Designing a minibinder for a LuxR family response regulator

The target is a bacterial two-component transcriptional regulator of the LuxR family.

Target sequence: MFMKEMSLNSQKSQSSKSETVSKGPSKPIVSPLRILIVDDHAIIRQGLKQILAGEFGLGVFGEANNGTEALEQIWKQSWDVVLLDITMPGKSGLDVLKQIVEAQPNMAVLVLSMHPEDQYAVRVLKTGAAGYITKNTASEEVVNAVKKVLAGGKYVSASLAENLATSLNTPMGKAPHEILSDREYQVMRLIALGKSVKEIAFDLSLSVKTISTYRTRIMEKMKFKTNADIIRYAVHERLVD

The starting design is a helical minibinder of 66 residues: SEDSDLSEEEKIERIERRVERRLRAAGSTSPQAVLTGAGLVFFAPGAHFPLRLVERAAERLIRRLQ

The two are predicted to dock like this:
Amino acid sequence: MFMKEMSLNSQKSQSSKSETVSKGPSKPIVSPLRILIVDDHAIIRQGLKQILAGEFGLGVFGEANNGTEALEQIWKQSWDVVLLDITMPGKSGLDVLKQIVEAQPNMAVLVLSMHPEDQYAVRVLKTGAAGYITKNTASEEVVNAVKKVLAGGKYVSASLAENLATSLNTPMGKAPHEILSDREYQVMRLIALGKSVKEIAFDLSLSVKTISTYRTRIMEKMKFKTNADIIRYAVHERLVD
Amino acid sequence: SEDSDLSEEEKIERIERRVERRLRAAGSTSPQAVLTGAGLVFFAPGAHFPLRLVERAAERLIRRLQ
Repeated sequence: MFMKEMSLNSQKSQSSKSETVSKGPSKPIVSPLRILIVDDHAIIRQGLKQILAGEFGLGVFGEANNGTEALEQIWKQSWDVVLLDITMPGKSGLDVLKQIVEAQPNMAVLVLSMHPEDQYAVRVLKTGAAGYITKNTASEEVVNAVKKVLAGGKYVSASLAENLATSLNTPMGKAPHEILSDREYQVMRLIALGKSVKEIAFDLSLSVKTISTYRTRIMEKMKFKTNADIIRYAVHERLVD
Repeated sequence: SEDSDLSEEEKIERIERRVERRLRAAGSTSPQAVLTGAGLVFFAPGAHFPLRLVERAAERLIRRLQ
């Protein structure tokens, strides 16, 4: 298939996922692209659909409002690319991403976010996303990102790539917040954005007791004493704007 | 008047005019056409309207055009 040819661009100088690129028979069959758009905002889904249809033609577009619907659509049929908003309410977008990658490791997931933060993007890519772009630059980047991930590559913005390259020059450690689970990280970011426990519970469709438990775990793991410690850390590490 | 000094209402009205231009080009005033046009306005290069204002503008247009 032509889409499999897109994975042949790897080289030995690739730093991680070295693949021994093998010659496969190249027998492209043109078929419509199947693109699933997962976002709780109809305006975002319709705008992305129009942009992508303009470049790739009338493909098969699926839509999902939330993570549960996304997983159902992925169970019903295969998709060439999934565009996933990780900031949806309810089931954590990072948890949805993990489930998709575990269930269909060859399906490319391109993450969209309202957040341009380096550290969140790194976590997303480590979870197995094929790319990360922000919604505010998506019109300029989404077509190229889709082409890149269909070719088997990873897509990041130029600014994120520059930040990742800078990180390679830093003696390594995991940032302290990397000890957090995906949900704990999500809760920490929401606290740093000034949301109350009640607001977070509502946004994530979880109980207040559950959010309070996550906050306690965050405090223990990060060795924080107060919410102010969370806020200072998140601002200092640029985990929030 | 510049963007930094506009009230939210003035920003919403500006968004509405941009969406209406796209509706004229599309030849439709359906709710679906409004959502698509609003999406294209939200994603337009150089324009960085907050999504909540774009959603508000789309809601107002759907009510007005139906």

The site on the target centers on a helix bearing Ala42, Ile43, Ile44, Gln46, Gly47, Leu48, Gln50 and Ile51, with His41 just before it. Alongside lie a loop from Lys135 to Ala138 and the helical residues Ser139 and Val142. The binder faces this surface with its second and third helices.

All structures and outcomes described here are computed from models of the complex and its interface, not measured. Each variant is made from, and compared with, the best design so far, called the template. Edits always refer to binder positions.

The first variant combines A38E, F42W, F43Y and E55K, and ranks far lower. In the template, Ala38 and Glu55 rest against the target's Ile43, and Phe42 against its Ile44. The binder's Phe43 lies among the target's Ile44, Gly47, Leu48, Ile51 and Ala138, with a backbone-mediated hydrogen bond to Ser139. The variant has no reliable placement on the target. Extra bulk and polarity on a largely nonpolar patch may be responsible, but no single edit can be blamed.

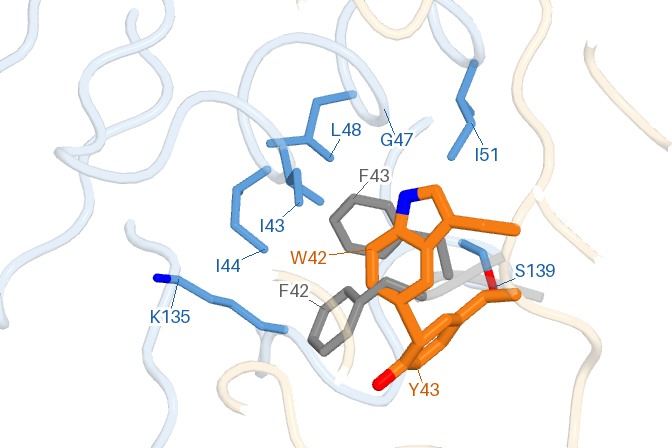
F43Y and F42W near the target's Ile44, Leu48 and Ile51, with old side chains gray, new ones orange and target residues blue. Here and below, any dashes link polar atoms that lie close in one sampled model; the text counts only contacts that most of the models share.

F42H alone gives a poorer predicted binder. Histidine still meets the target's Ile44, while elsewhere the binder's Leu35 loses contact with the target's Gln46. The smaller, more polar ring probably covers an isoleucine less well than phenylalanine does.

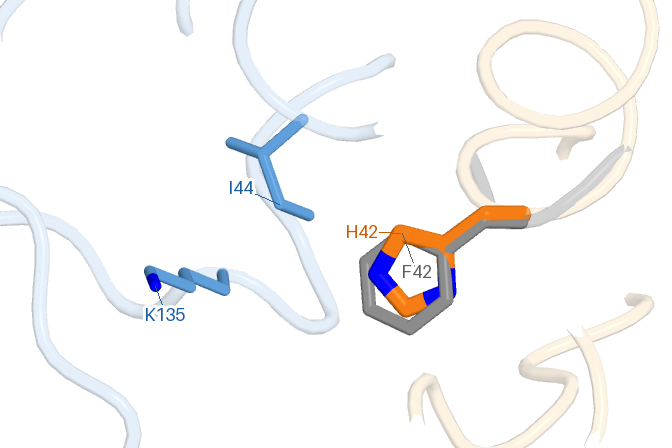
F42H beside the target's Ile44 and Lys135.

With G39D, the design ranks far lower. The binder's Gly39 only grazes the target's Ile43 and Gly47, and with aspartate in its place the model cannot settle on a binding position. A glycine facing a glycine lets helices approach closely, so the likely problem is a charged side chain where there is little room for one. A residue with few contacts can still matter greatly.

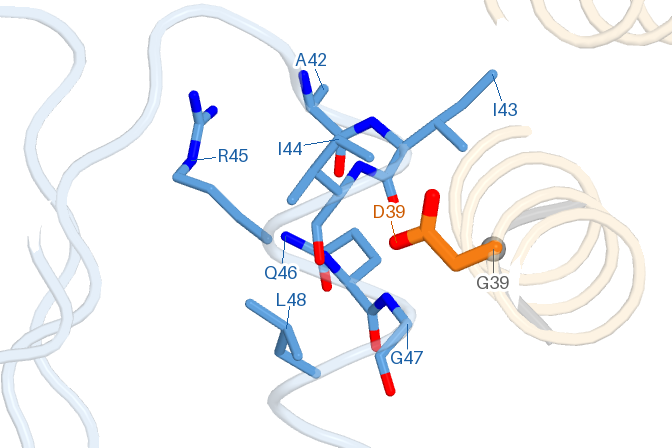
G39D facing the target helix around Ile43 and Gly47.

The next variant carries S7D, T36A, A44P and H48Y, and it ranks lower. Ala36 keeps the contact that threonine made with the target's Gln50, and Pro44 brushes the target's Ser139 just as alanine did. Tyr48 comes lightly against the target's Asn136, while position 7 makes no lasting contact. These small differences do not explain the decline.

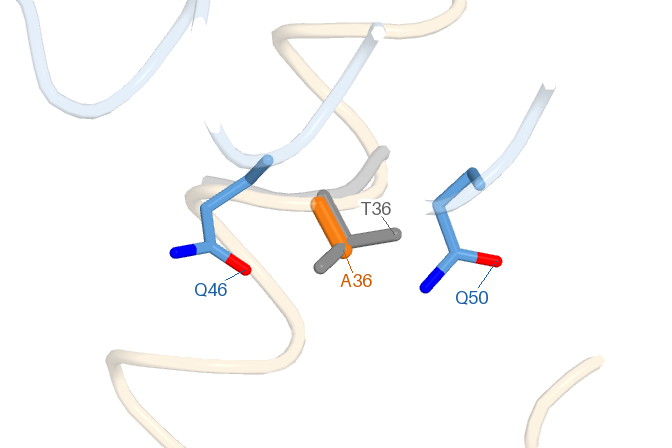
T36A beside the target's Gln46 and Gln50.

Together, F43V, L51Y and A58E make a much poorer predicted binder, with no dependable docking position. Valine is too short to reach as far as Phe43. Tyrosine adds bulk where the binder's Leu51 fits against the target's His41 and Ile44, and glutamate brings charge to a position that skims the target's Ile43. Any of these could contribute.

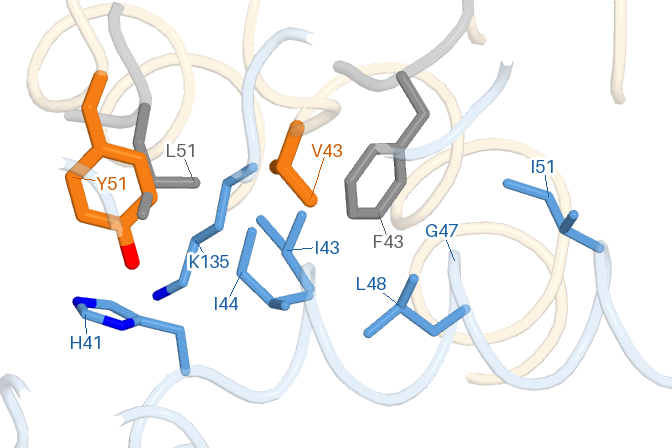
F43V and L51Y near the target's His41, Ile44, Leu48 and Ile51.

Combining T36V, F42H and P50S sends the design far down the ranking. Val36 still lies against the target's Gln50, and position 50 of the binder has no stable contact before or after. His42 now only skims the target's Ile43 and Ile44. Its weaker packing agrees with the result for F42H alone, though the larger drop suggests that the accompanying edits also play a part.

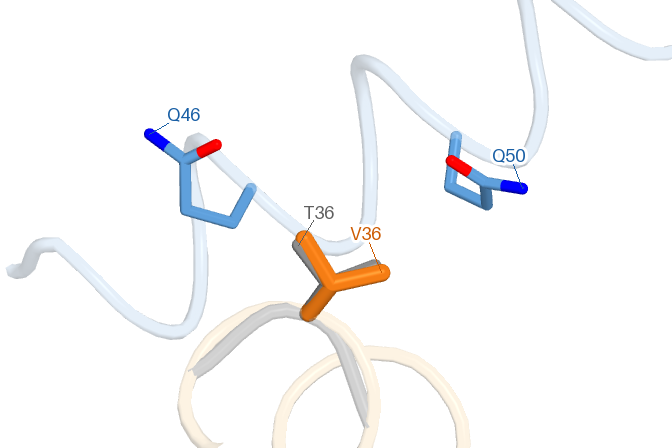
T36V next to the target's Gln46 and Gln50.

A variant with Q32S, L35H, L40S and F43Y also ranks far lower. In the template, Gln32 hydrogen bonds to the target's Gln46, Leu35 covers its Ile43 and Gln46, and Leu40 leans on its Gln50. The edits shorten the hydrogen-bonding side chain and make the others more polar, plausibly weakening the whole face of the second helix. No trustworthy arrangement of the complex emerges.

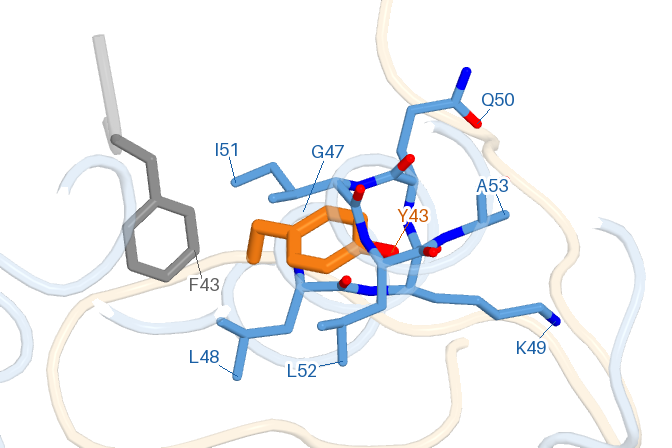
F43Y near the target's Gly47, Leu48 and Ile51.

The single edit K11R yields a better predicted binder. Position 11 lies in the first helix, and neither lysine nor arginine there makes sustained contact with the target. Arginine keeps the positive charge and may support the binder's own fold, but the contacts offer no explanation. This variant becomes the template.

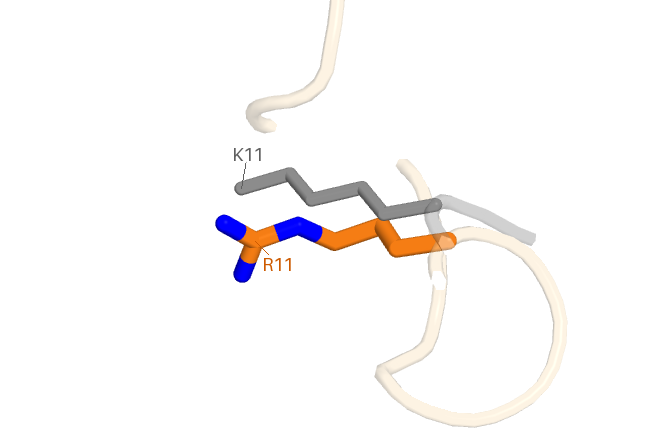
K11R, with no target residue close enough to show.

Adding E2D, G37A, A47S and I62M ranks the design higher. Positions 2 and 47 are in loops, 37 is in the second helix and 62 is in the third, and none engages the target consistently before or after. Alanine generally favors a helix more than glycine does, so G37A might steady the binding helix, although its effect is not isolated. All four edits are carried forward.

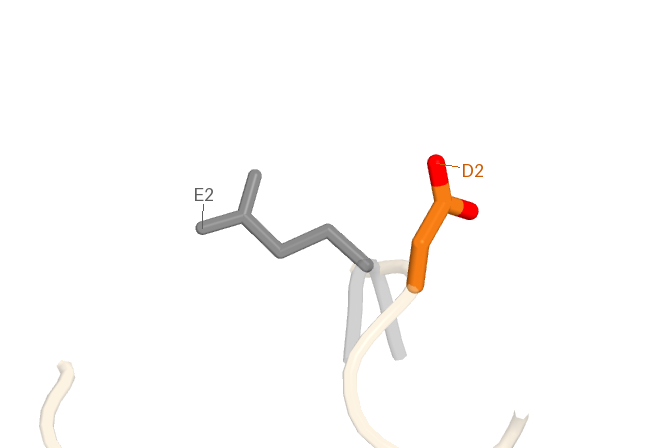
E2D, with no target residue within drawing range.

The set Q32T, G39L, L51V and A58K ranks far below this template. Threonine may be too short to keep the hydrogen bond from Gln32 to the target's Gln46, and valine offers less reach toward the target's His41 and Ile44. Leucine and lysine put long side chains where glycine and alanine sat close to the target's Ile43. The binder's placement becomes uncertain, as it did when Gly39 alone was enlarged.

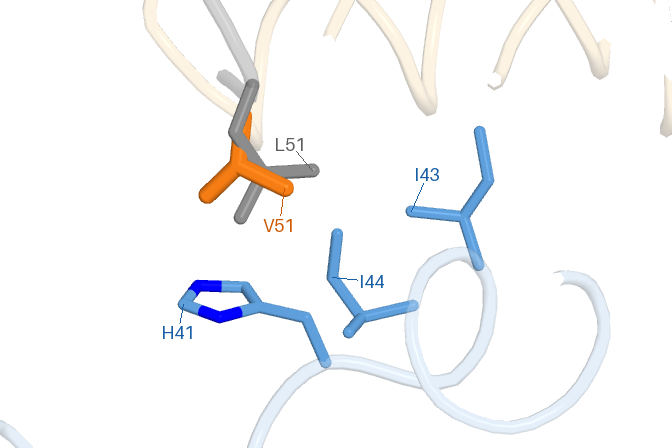
L51V beside the target's His41, Ile43 and Ile44.

E55M produces a poorer predicted binder. In the current template, Glu55 lies against the target's His41 and Ile43 and also hydrogen bonds to His41. Methionine preserves the packing but loses the hydrogen bond, which probably accounts for the decline. At this edge of the site, a more hydrophobic side chain brings no advantage.

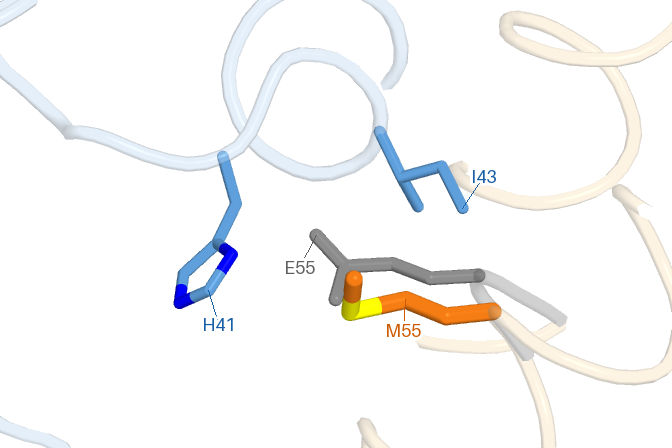
E55M next to the target's His41 and Ile43.

With T36A, L40R and L65V, the variant ranks lower. Ala36 makes only glancing contact with the target's Gln46 and Gln50, whereas threonine sat firmly against Gln50. Arg40 retains leucine's contact with that same glutamine, and position 65 stays clear of the interface. Both variants containing T36A fall behind, which hints that threonine is useful, but each has other edits.

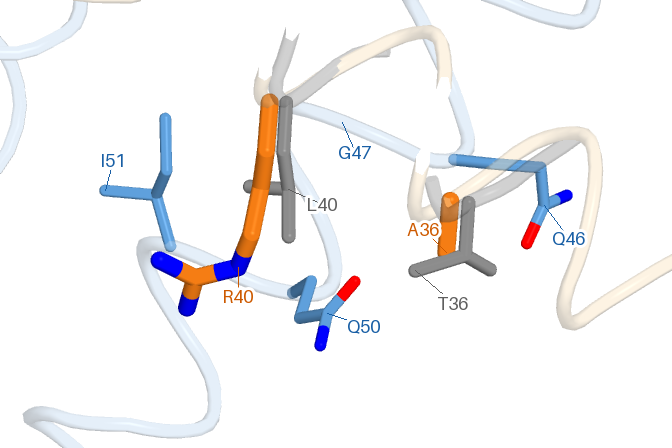
L40R and T36A near the target's Gln46, Gln50 and Ile51.

G39M, F42K, F43Y and R52F together give a far poorer predicted binder that cannot be placed reliably. Methionine fills the narrow space at the binder's Gly39, lysine replaces the ring against the target's Ile44, and tyrosine adds a hydroxyl among nonpolar neighbors. Arg52 had no regular target contact to lose. F43Y has now appeared in several steep declines, but never alone, so its own cost is unknown.

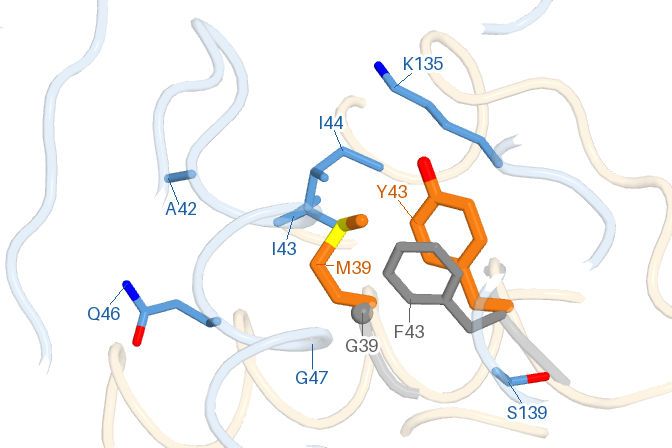
F43Y and G39M near the target's Ile43, Ile44, Gly47 and Ser139.

The loop edits S4E, S7T and S30D lift the design higher in the ranking. None of these positions holds a contact with the target, yet the modelled interface adjusts. The binder's Phe42 gains contact with the target's Lys135. Its Phe43 gives up the target's Ala138 and reaches Val142, and the hydrogen bond with Ser139 now joins backbone to backbone. Better seating of the two rings may underlie the gain, though how the edits cause it is unclear. This variant is the new template.

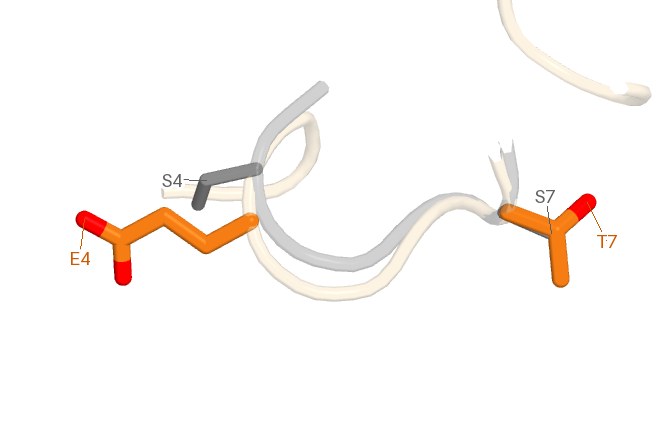
S4E and S7T, with no target residue near enough to appear.

A variant bearing L35M, L40M, F43E and L51F ranks far lower and has no well-defined position on the target. The methionines and phenylalanine keep hydrophobic character but alter shapes that fitted, including that of Leu40, which now touches the target's Ile51 as well as Gln50. F43E is the strongest chemical suspect, since burying a carboxylate among the target's Ile44, Leu48, Ile51 and Val142 should be costly.

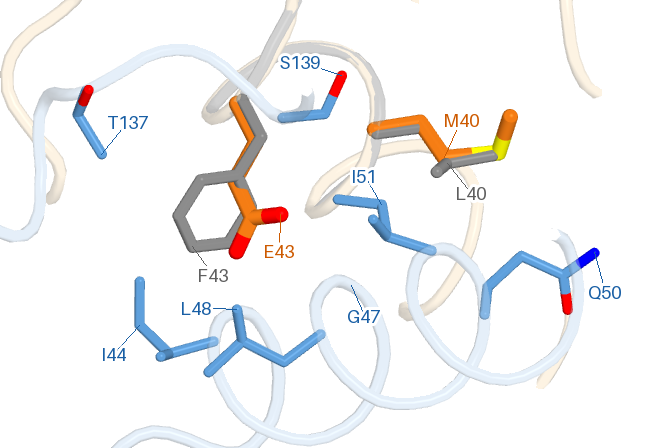
F43E and L40M near the target's Ile44, Leu48, Gln50 and Ile51.

A38R, F43W and L51M likewise make a much poorer predicted binder. Arginine is far larger than the alanine against the target's Ile43, tryptophan may overfill the space occupied by Phe43, and methionine changes the fit against the target's His41 and Ile44. The predicted complex is too uncertain to reveal new contacts or separate these possibilities.

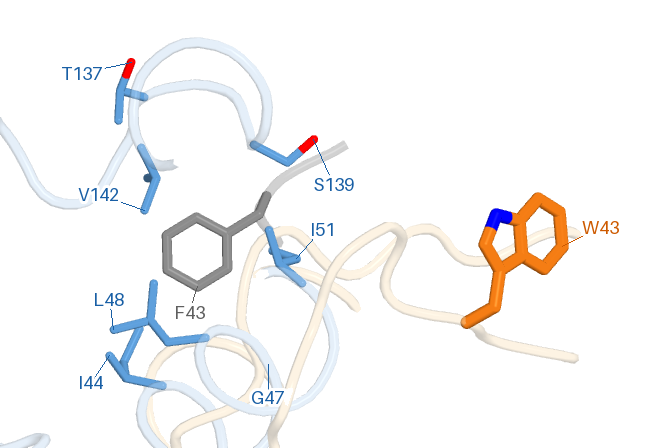
F43W among the target's Ile44, Leu48, Ile51 and Val142.

When L35M, T36Q and A58D are combined, the design ranks far lower. Here the binder shifts on the target. Met35 touches the target's Ala42 and Gln46 but leaves Ile43, Gln36 loses threonine's contact with Gln50, and Asp58 presses against Ile43. The binder's Gln32 loses its hydrogen bond to the target's Gln46, while Leu40 leaves the target's Ile51 and Phe42 moves from Ile44 to Ile43. New contacts from the binder's His48 and Leu51 to the target's Glu140 and Lys135, respectively, apparently do not compensate.

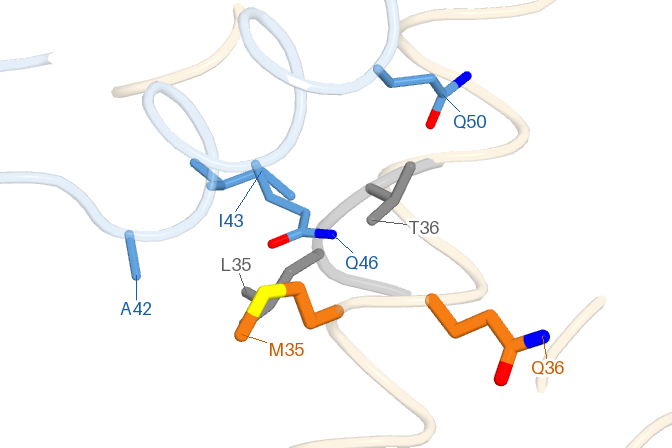
L35M and T36Q beside the target's Ala42, Ile43, Gln46 and Gln50.

F43L on its own ranks lower. Leucine touches the target's Gly47 and Leu48 and retains a backbone-mediated hydrogen bond to Ser139, but no longer reaches Ile44, Ile51 or Val142. The binder's Phe42 also loses the target's Lys135, although Pro45 gains contact with the target's Glu140. Hydrophobicity alone seems insufficient here, with the broad phenyl ring spanning the patch better.

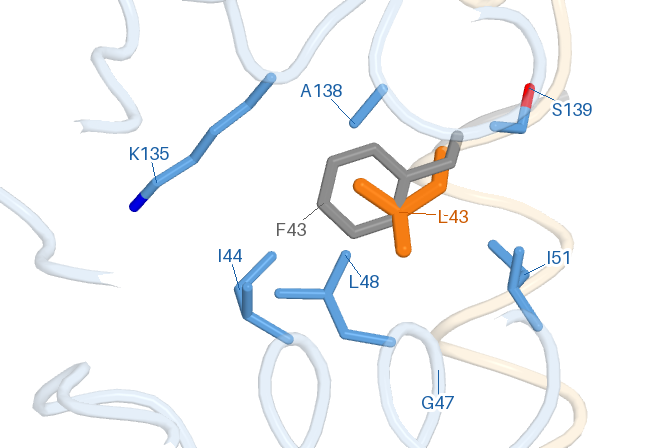
F43L near the target's Ile44, Gly47, Leu48 and Ile51.

The best design overall is the template carrying E2D, S4E, S7T, K11R, S30D, G37A, A47S and I62M: SDDEDLTEEERIERIERRVERRLRAAGSTDPQAVLTAAGLVFFAPGSHFPLRLVERAAERLMRRLQ

It ranks far higher than the starting design, and its interface is predicted with confidence. All the retained edits lie at positions without sustained target contact, so their benefit is presumably indirect.

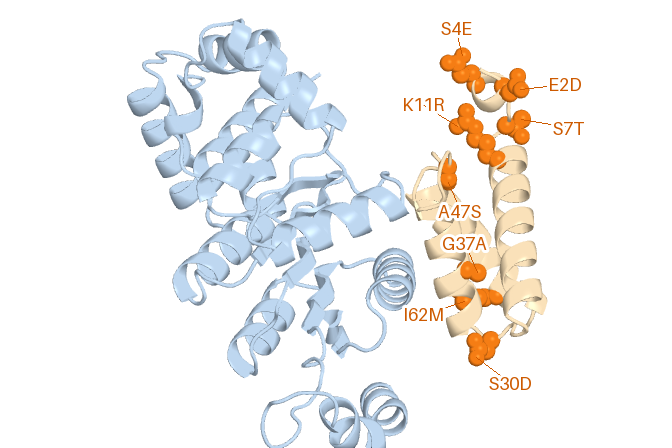
The final complex, with the target pale blue, the binder pale orange and side chains that differ from the start shown as orange spheres.

For this target, the predictions favor a closely fitted hydrophobic center. The binder's Phe43 spans the target's Ile44, Leu48, Ile51 and Val142 and shares a backbone hydrogen bond with Ser139, while Phe42 covers the target's Ile44 and Lys135. The binder's Gly39 appears to leave room for the helices to meet. Single edits support keeping all three. They also favor Glu55 over methionine, perhaps because it can hydrogen bond to the target's His41, although the final model shows only its packing against Ile43.

Around this center, the favored design has leucines at 35, 40 and 51, with the compact Ala38 and Val54 against the target's Ile43. Its Gln32 and Thr36 meet the target's Gln46 and Gln50. Support for these choices is less direct, since they were edited only in groups or, for Val54, not at all. The predictions argue against adding bulk or charge at position 39, replacing either central phenylalanine with a smaller or more polar residue, and remodelling several contact positions at once.